The target was a NIL domain-containing protein from Holdemania massiliensis: MAKMSLCRRGASLPQTRIWIQHQLLQIDDRLRKAEEFSSENAWLVVYAHEFTPATILLETLTVSLRYDGDLLIVQALSASSQNVQLTIRFACDVGNVQALRQALETQGFTFYREEQETH

The starting design was a 69-residue minibinder: SLDKALKKIEKGLKEIHKKVDDFAKDLEEEKKKDDDGDFDEEKAEKKIKKHGKKVDKEIKEMVRSIMSS

Co-folded model of the target and the binder:
């Protein structure tokens, strides 16, 4: 399972959402939205590859945007089946997160480390 | 918060991926046990389609439940 967290101060959530969706189509045009939620302050989408007789394994990419003050935080999570012998395409889900990360970095996004909260 | 929702979605996706892995393993074992490769591909395709629709529904329902709370 691959993960990333990036942020950019002053970035627009609606503009970044549109830009990310275009980038993901270029990175992997087999992604389809399984579910999506959107509000003024948050966006979350779960992408999945179409499940077909030729491809019996699930590949997912989850992307979220949220504000923390004036920071726009981008988080992504990809997952696939661990059984590599069934398909060579399992290596592609790690590549999707890396490709999205690299694309966001060209737009001024930098590494985001979540602060730990203690109760 | 969205942070907690994302963590719940991650956990739910791990569970769904495990179910898909188990399905794929069961199907592969069924194929290996078939007598000299007389595996019924049409029956397997129907099982795969049904499983895929079930997985799509599970993802959608899981995400909707988390985001509606």
């Amino acid at each position: 399972m691959a993960k990333m967290s990036l942020c950019r101060r002053g970035a627009s959530l609606p503009q970044t959402r549109i830009w990310i969706q275009h980038q993901l189509l270029q990175i992997d045009d087999r992604l389809r939205k399984a579910e999506e939620f959107s509000s003024e302050n948050a966006w979350l989408v779960v992408y999945a590859h179409e499940f077909t007789p030729a491809t019996i394994l699930l590949e997912t990419l989850t992307v979220s945007l949220r504000y923390d003050g004036d920071l726009l935080i981008v988080q992504a999570l990809s997952a696939s089946s661990q059984n590599v012998q069934l398909t060579i395409r399992f290596a592609c889900d790690v590549g999707n997160v890396q490709a999205l990360r690299q694309a966001l970095e060209t737009q001024g996004f930098t590494f985001y480390r979540e602060e730990q909260e203690t109760h | 918060s969205l942070d907690k929702a994302l963590k719940k979605i991650e956990k739910g996706l791990k569970e769904i991926h495990k179910k898909v892995d188990d399905f794929a393993k069961d199907l592969e074992e069924e194929k290996k046990k078939d007598d000299d490769g007389d595996f019924d591909e049409e029956k397997a395709e129907k099982k795969i389609k049904k499983h895929g629709k079930k997985v799509d529904k599970e993802i959608k329902e899981m995400v909707r439940s988390i985001m509606s709370s």

The site was a β-sheet face and its adjoining loops. Binder helix 1 ran from target Leu44 and Arg66, past Leu77 and Thr60, to the loop carrying Ser81. Helix 2 reached from target Phe51 and Ile56 to Glu35 and Phe37, and both helices touched target Leu58. All structures and binding outcomes here were computed, not measured.

Each design was made from the incumbent, the best design so far. Residues belong to the binder unless assigned to the target.

## Design 1

Introduced into the binder, L6K/H17F/I59Y gave a far lower predicted affinity. No reliable pose emerged, so explanations are tentative. Lys6 put a charge where leucine had rested on target Leu44, while Phe17 could not reproduce histidine's hydrogen bonds to target Leu58 and Thr60.

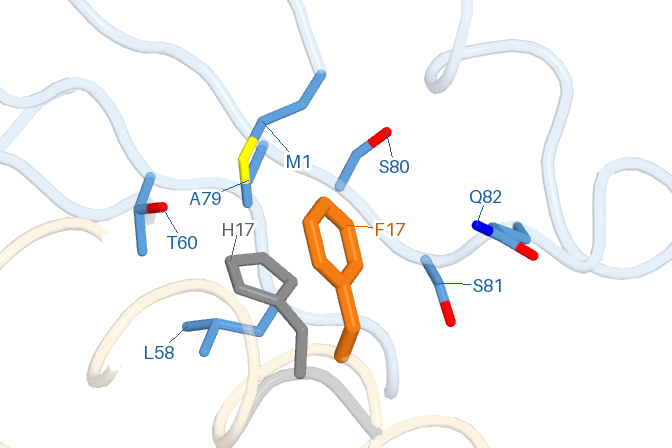
H17F laid onto the starting pose, with the old side chain gray, the new one orange, and target residues including Leu58, Thr60 and Ala79 blue. Only one of the repeated predictions is pictured each time, with dashes for its possible hydrogen bonds; the description keeps to bonds found in a majority of the models.

## Design 2

Following K14R/I59M, predicted binding was reduced. Arg14 lay against target Met1 as lysine had, and Met59, like isoleucine, only grazed target Val46 and Leu58. Neighbouring Lys60 lost its bonds to target Ala34 and Glu35, perhaps because the longer methionine shifted helix 2.

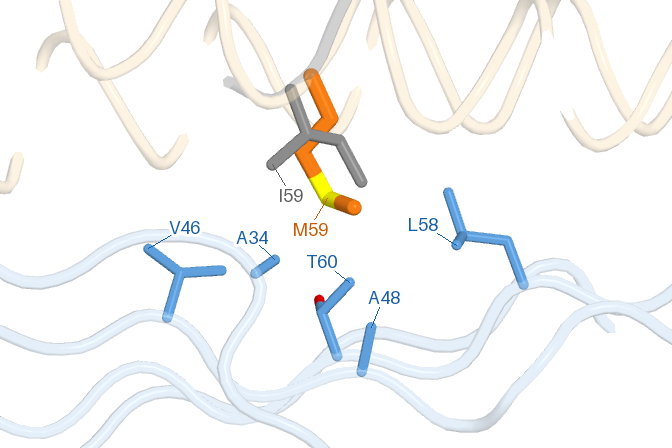
I59M near target Ala34, Val46 and Leu58.

## Design 3

With H17F/V20S/K25E included, the binder was predicted to underperform the incumbent. Phe17 kept histidine's packing but not its hydrogen bonds, and small, polar Ser20 gave up valine's contacts with target Phe51 and Leu58. Either loss could have mattered, while position 25 stayed peripheral.

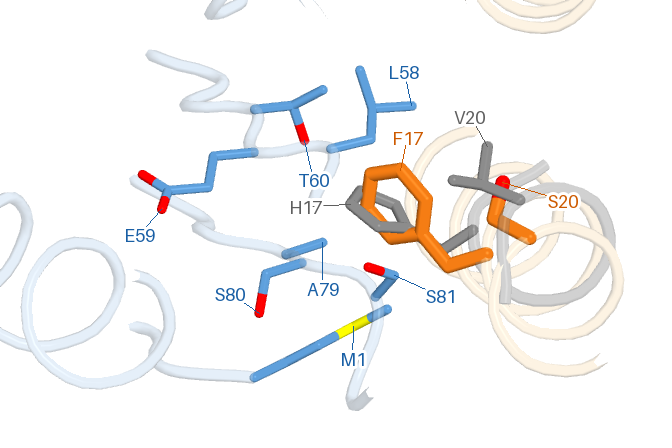
H17F/V20S beside target Leu58, Thr60 and Ser81.

## Design 4

With H17L/D21N/G52M in place, modelled binding stayed about level. Leu17 retained packing without hydrogen bonds, Asn21 kept aspartate's bond to the target Gln82 backbone, and Met52 rested on target Phe51, which glycine had scarcely reached. Added packing may have offset lost polar contacts. The starting design remained the incumbent.

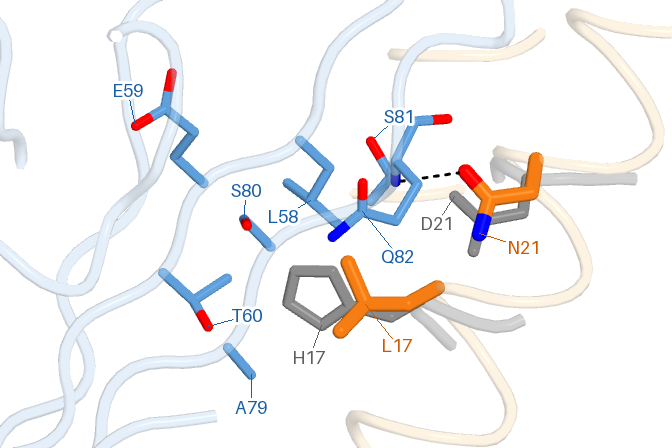
H17L/D21N beside target Leu58, Ser81 and Gln82.

## Design 5

The binder was altered by L6Y/E10Y/E28L. Its predicted grip loosened greatly, leaving no dependable pose. Tyr6 may have been too bulky for leucine's place against target Leu44, Ser64 and Gln75, and uncharged Tyr10 could not replace glutamate's salt bridge to target Lys3.

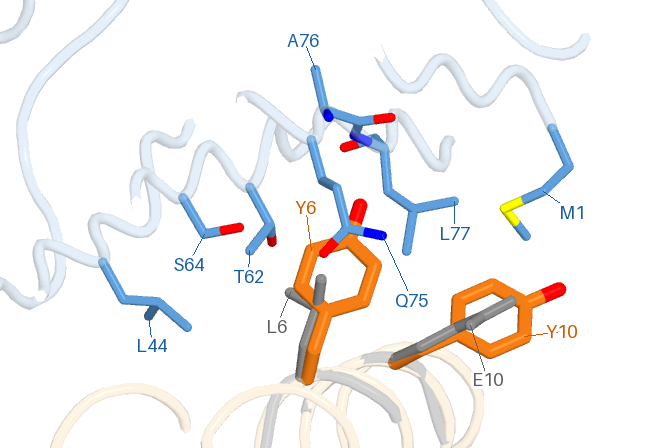
L6Y/E10Y with target Met1, Leu44, Gln75 and Leu77.

## Design 6

The next entry, L2E/D21G/E45I, was a large predicted regression, and its placement on the target was uncertain. Glu2 brought a charge to leucine's contact with target Leu44. Flexible Gly21 may also have destabilized helix 1 where aspartate had bonded to the target Gln82 backbone.

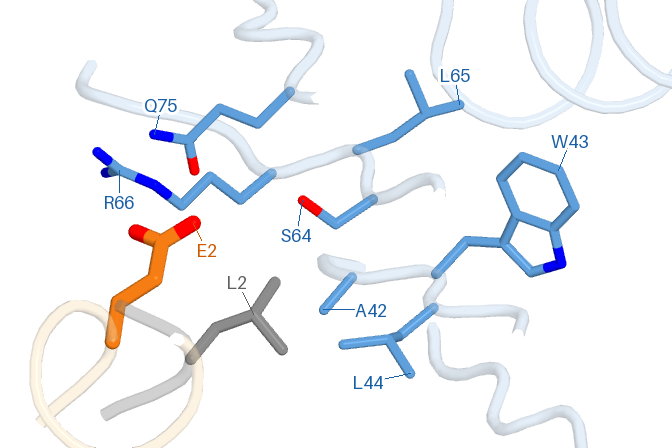
L2E laid onto the starting pose, near target Leu44, Ser64 and Arg66.

## Design 7

Introducing L2M/L27I improved the predicted affinity. Met2 kept leucine's contacts with target Leu44, Ser64 and Arg66, while Ile27 settled against target Ile56, which Leu27 had only brushed. Both mutations preserved hydrophobic character and may have refined the fit. This became the incumbent.

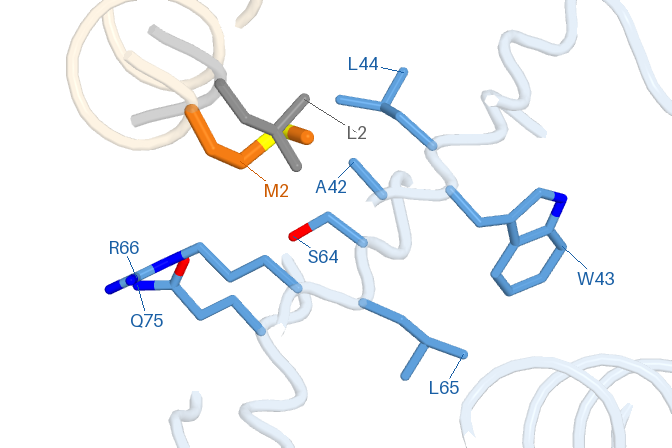
L2M against target Leu44, Ser64 and Arg66.

## Design 8

After M2L/E28L, computed binding was reduced. Restoring Leu2 dropped the contact with target Ser64, and Leu28 merely skimmed target Leu86, where glutamate had made no lasting contact. Phe23 also left target Ile56. The result fitted a preference for Met2, but an exposed Leu28 could equally have been responsible.

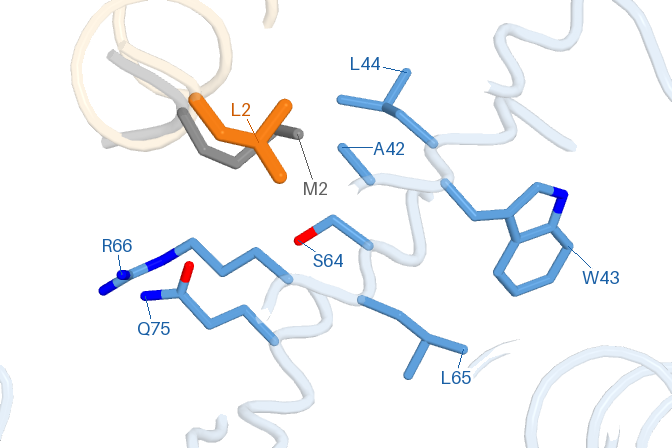
M2L near target Leu44, Ser64 and Arg66.

## Design 9

Carrying D21N/K49T/G52M, the binder was expected to outbind the incumbent. Met52 gained packing against target Phe51 as His51 lost it. Asn21 preserved the bond to the target Gln82 backbone, and Thr49 largely gave up lysine's contact with target Pro53. Replacing a helical glycine with methionine plausibly helped, although design 4 had included it without a net gain. All three mutations were carried forward.

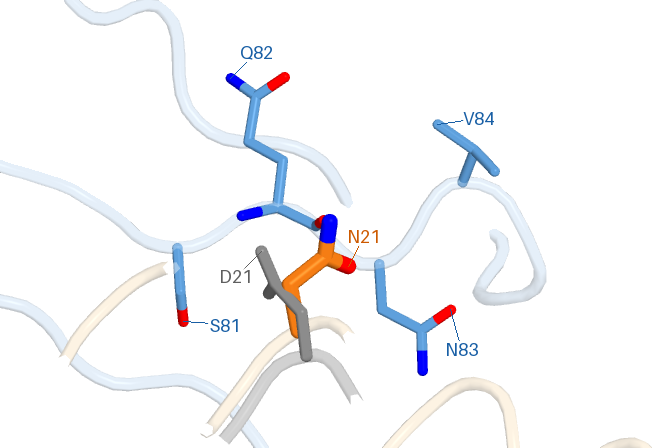
D21N beside target Ser81, Gln82 and Asn83.

## Design 10

With D3E/E28L/I59V in place, predicted binding fell sharply. Glu3 gained a salt bridge to target Arg66 and Leu28 met target Gln85 and Leu86, but the shorter Val59 lost isoleucine's packing against target Leu58. His17 also lost its bond to target Ala79. Losses at the centre may have outweighed gains at the edges.

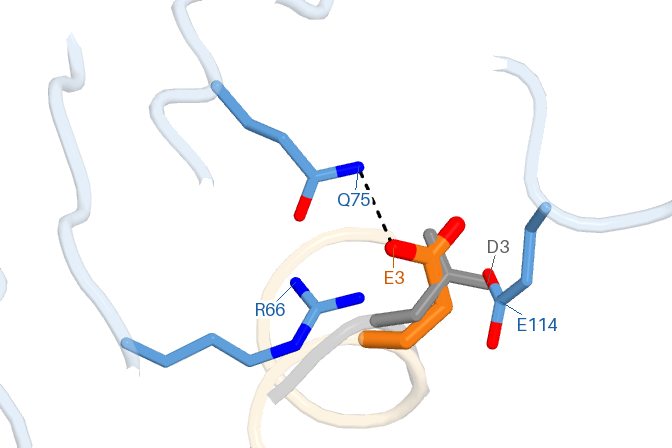
D3E with target Arg66, Gln75 and Glu114.

## Design 11

The mutations F23M/R64K/M67Q greatly loosened the modelled grip, and no trustworthy pose remained. Previously, Phe23 had touched target Ile56, Arg64 had paired with target Glu35, and Met67 had covered target Phe37. Lysine kept the charge, so losing the aromatic ring or placing polar glutamine against target Phe37 seemed likelier causes.

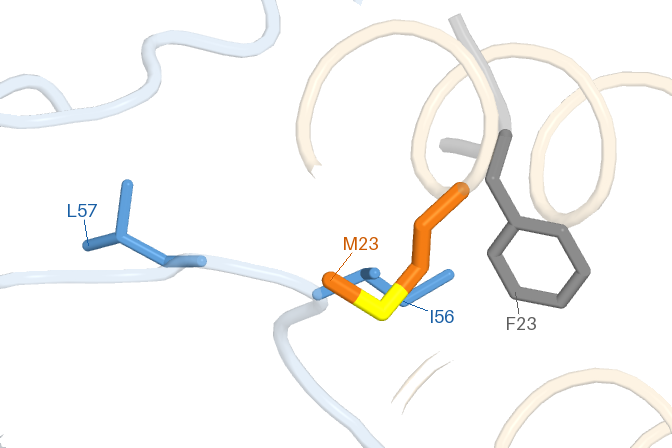
F23M laid onto the incumbent's pose, near target Ile56 and Leu57.

## Design 12

The entry D3E/I48T/K60R was a predicted improvement on the incumbent. Glu3, longer than aspartate, reached target Arg66 for a salt bridge and kept the hydrogen bond to target Gln75. Thr48 added target Phe51 to isoleucine's contact with target Ile56, whereas Arg60 lost lysine's bond to target Ala34. The salt bridge may have helped, though it had not rescued design 10. All three mutations were kept.

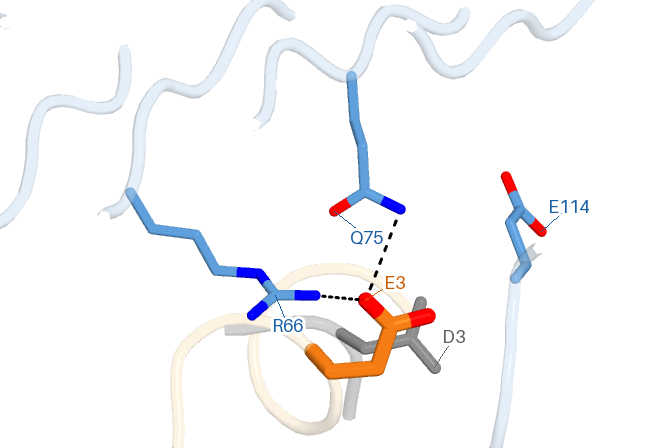
D3E beside target Arg66, Gln75 and Glu114.

## Design 13

Introduced together, H17Y/V20F/E28T severely compromised predicted affinity. Tyr17 bonded to target Thr60 but lost histidine's backbone bonds to target Leu58 and Ala79. Phe20 newly reached target Ile56, while binder Phe23, Ala24 and Ile27 all left it, suggesting that the larger rings levered helix 1 away. Position 28 stayed out of contact.

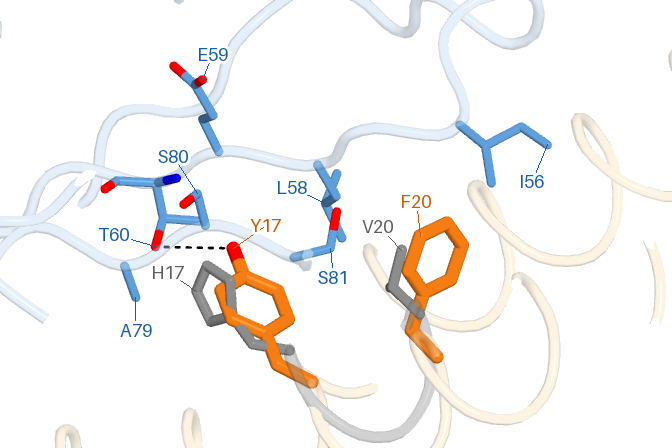
H17Y/V20F against target Ile56, Leu58, Thr60 and Ala79.

## Design 14

Following D22K/D34L/D38G, modelled binding was reduced. None of these positions held a lasting target contact before or after, so direct contacts did not explain the result. Removing three acidic side chains may have affected the binder's fold or overall electrostatics.

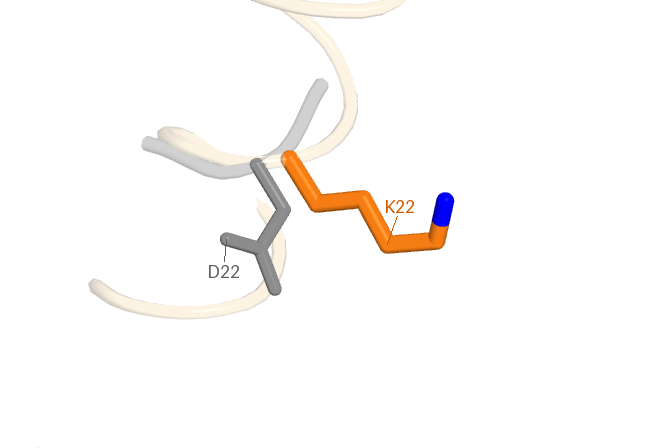
D22K, with no target residue close enough to draw.

## Design 15

With A5I/E28L/D34L included, the binder was expected to trail the incumbent. Ile5 came just within reach of target Leu44, and positions 28 and 34 remained off the interface. Elsewhere, Met2 left target Ala42 and His17 exchanged backbone partners. The added hydrophobic surface probably stayed mostly exposed.

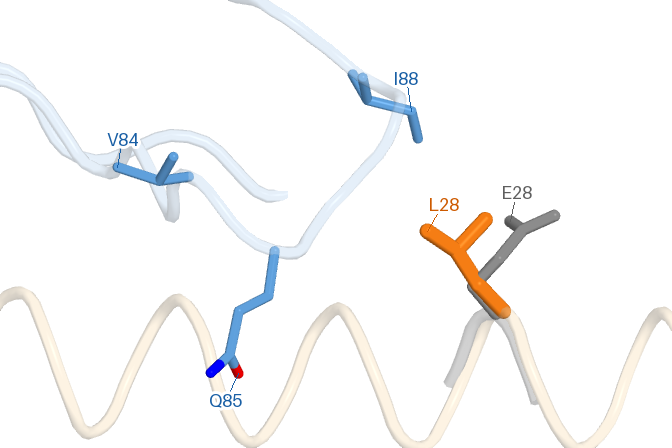
E28L with target Val84, Gln85 and Ile88.

## Design 16

With K25Q/D56I in place, computed binding stayed roughly level. Position 25 remained clear of the target, and position 56 traded a glancing contact with target Ala34 for similarly faint ones with target Ala48 and Leu58. Both positions seemed tolerant, and the incumbent was retained.

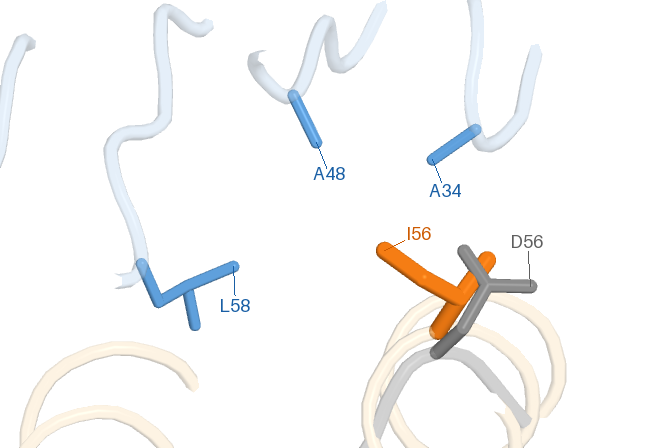
D56I near target Ala34, Ala48 and Leu58.

## Design 17

The binder was altered by E28L/G37E/I59V, and its predicted grip loosened greatly. Leu28 only skimmed target Gln85, and loop position 37 stayed away from the target. As in design 10, Val59 lost packing against target Leu58, and here His17 lost hydrogen bonds to target Thr60 and Ala79. This pointed to valine being too small, although both designs also contained E28L.

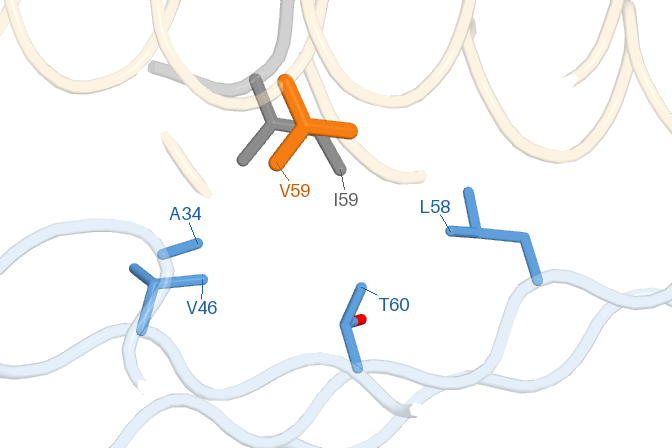
I59V near target Val46, Leu58 and Thr60.

## Design 18

The entry I59E/R60K/M67A was a large predicted regression, with no credible pose. Glu59 placed a charge where isoleucine had met target Leu58, and Ala67 was probably too short to cover target Phe37 as methionine had. Lys60, present in earlier incumbents, was a less likely cause.

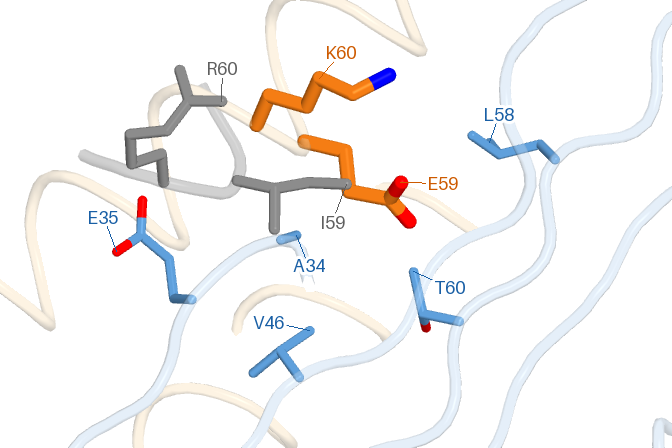
I59E/R60K with target Ala34, Glu35, Val46 and Leu58.

## What the predictions favored

Design 12 was the best overall, with far better predicted binding than the start and a confidently modelled interface. It carried L2M/D3E/D21N/L27I/I48T/K49T/G52M/K60R: SMEKALKKIEKGLKEIHKKVNDFAKDIEEEKKKDDDGDFDEEKAEKKTTKHMKKVDKEIREMVRSIMSS

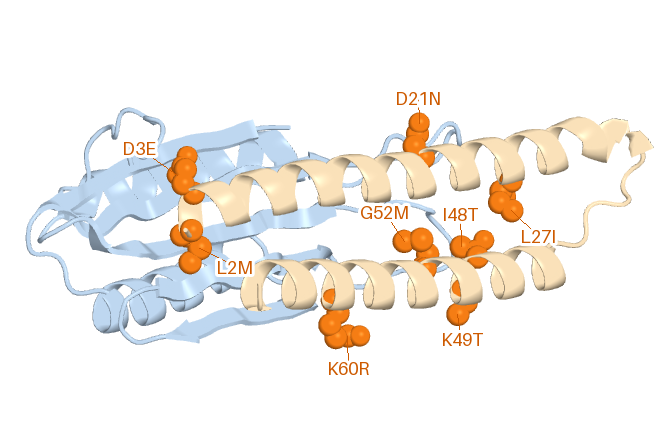
The final complex, with the target pale blue, the binder pale orange, and side chains that differ from the start as orange spheres.

Because mutations always came in groups, individual preferences remain inferences. The predictions favored closely fitted hydrophobic side chains along the site: Met2, Leu6 and Ile9 on target Leu44; Val20, Val55 and Ile59 on target Leu58; Phe23, Ala24 and Ile27 on target Ile56; Met52 on target Phe51; and Met67 on target Phe37.

Among polar residues, they favored His17, which both packed and hydrogen-bonded near target Thr60, although leucine was tolerated there in one combination. Complementary charges completed the interface, with Glu3 facing target Arg66, Glu10 facing target Lys3, and Arg64 facing target Glu35.

The predictions disfavored designs with charges at positions 2, 6 or 59, larger aromatic rings at 6, 17 or 20, small or polar replacements at 20 or 67, or leucines at the outlying positions 28 and 34. Every design that replaced Ile59 was predicted to bind worse.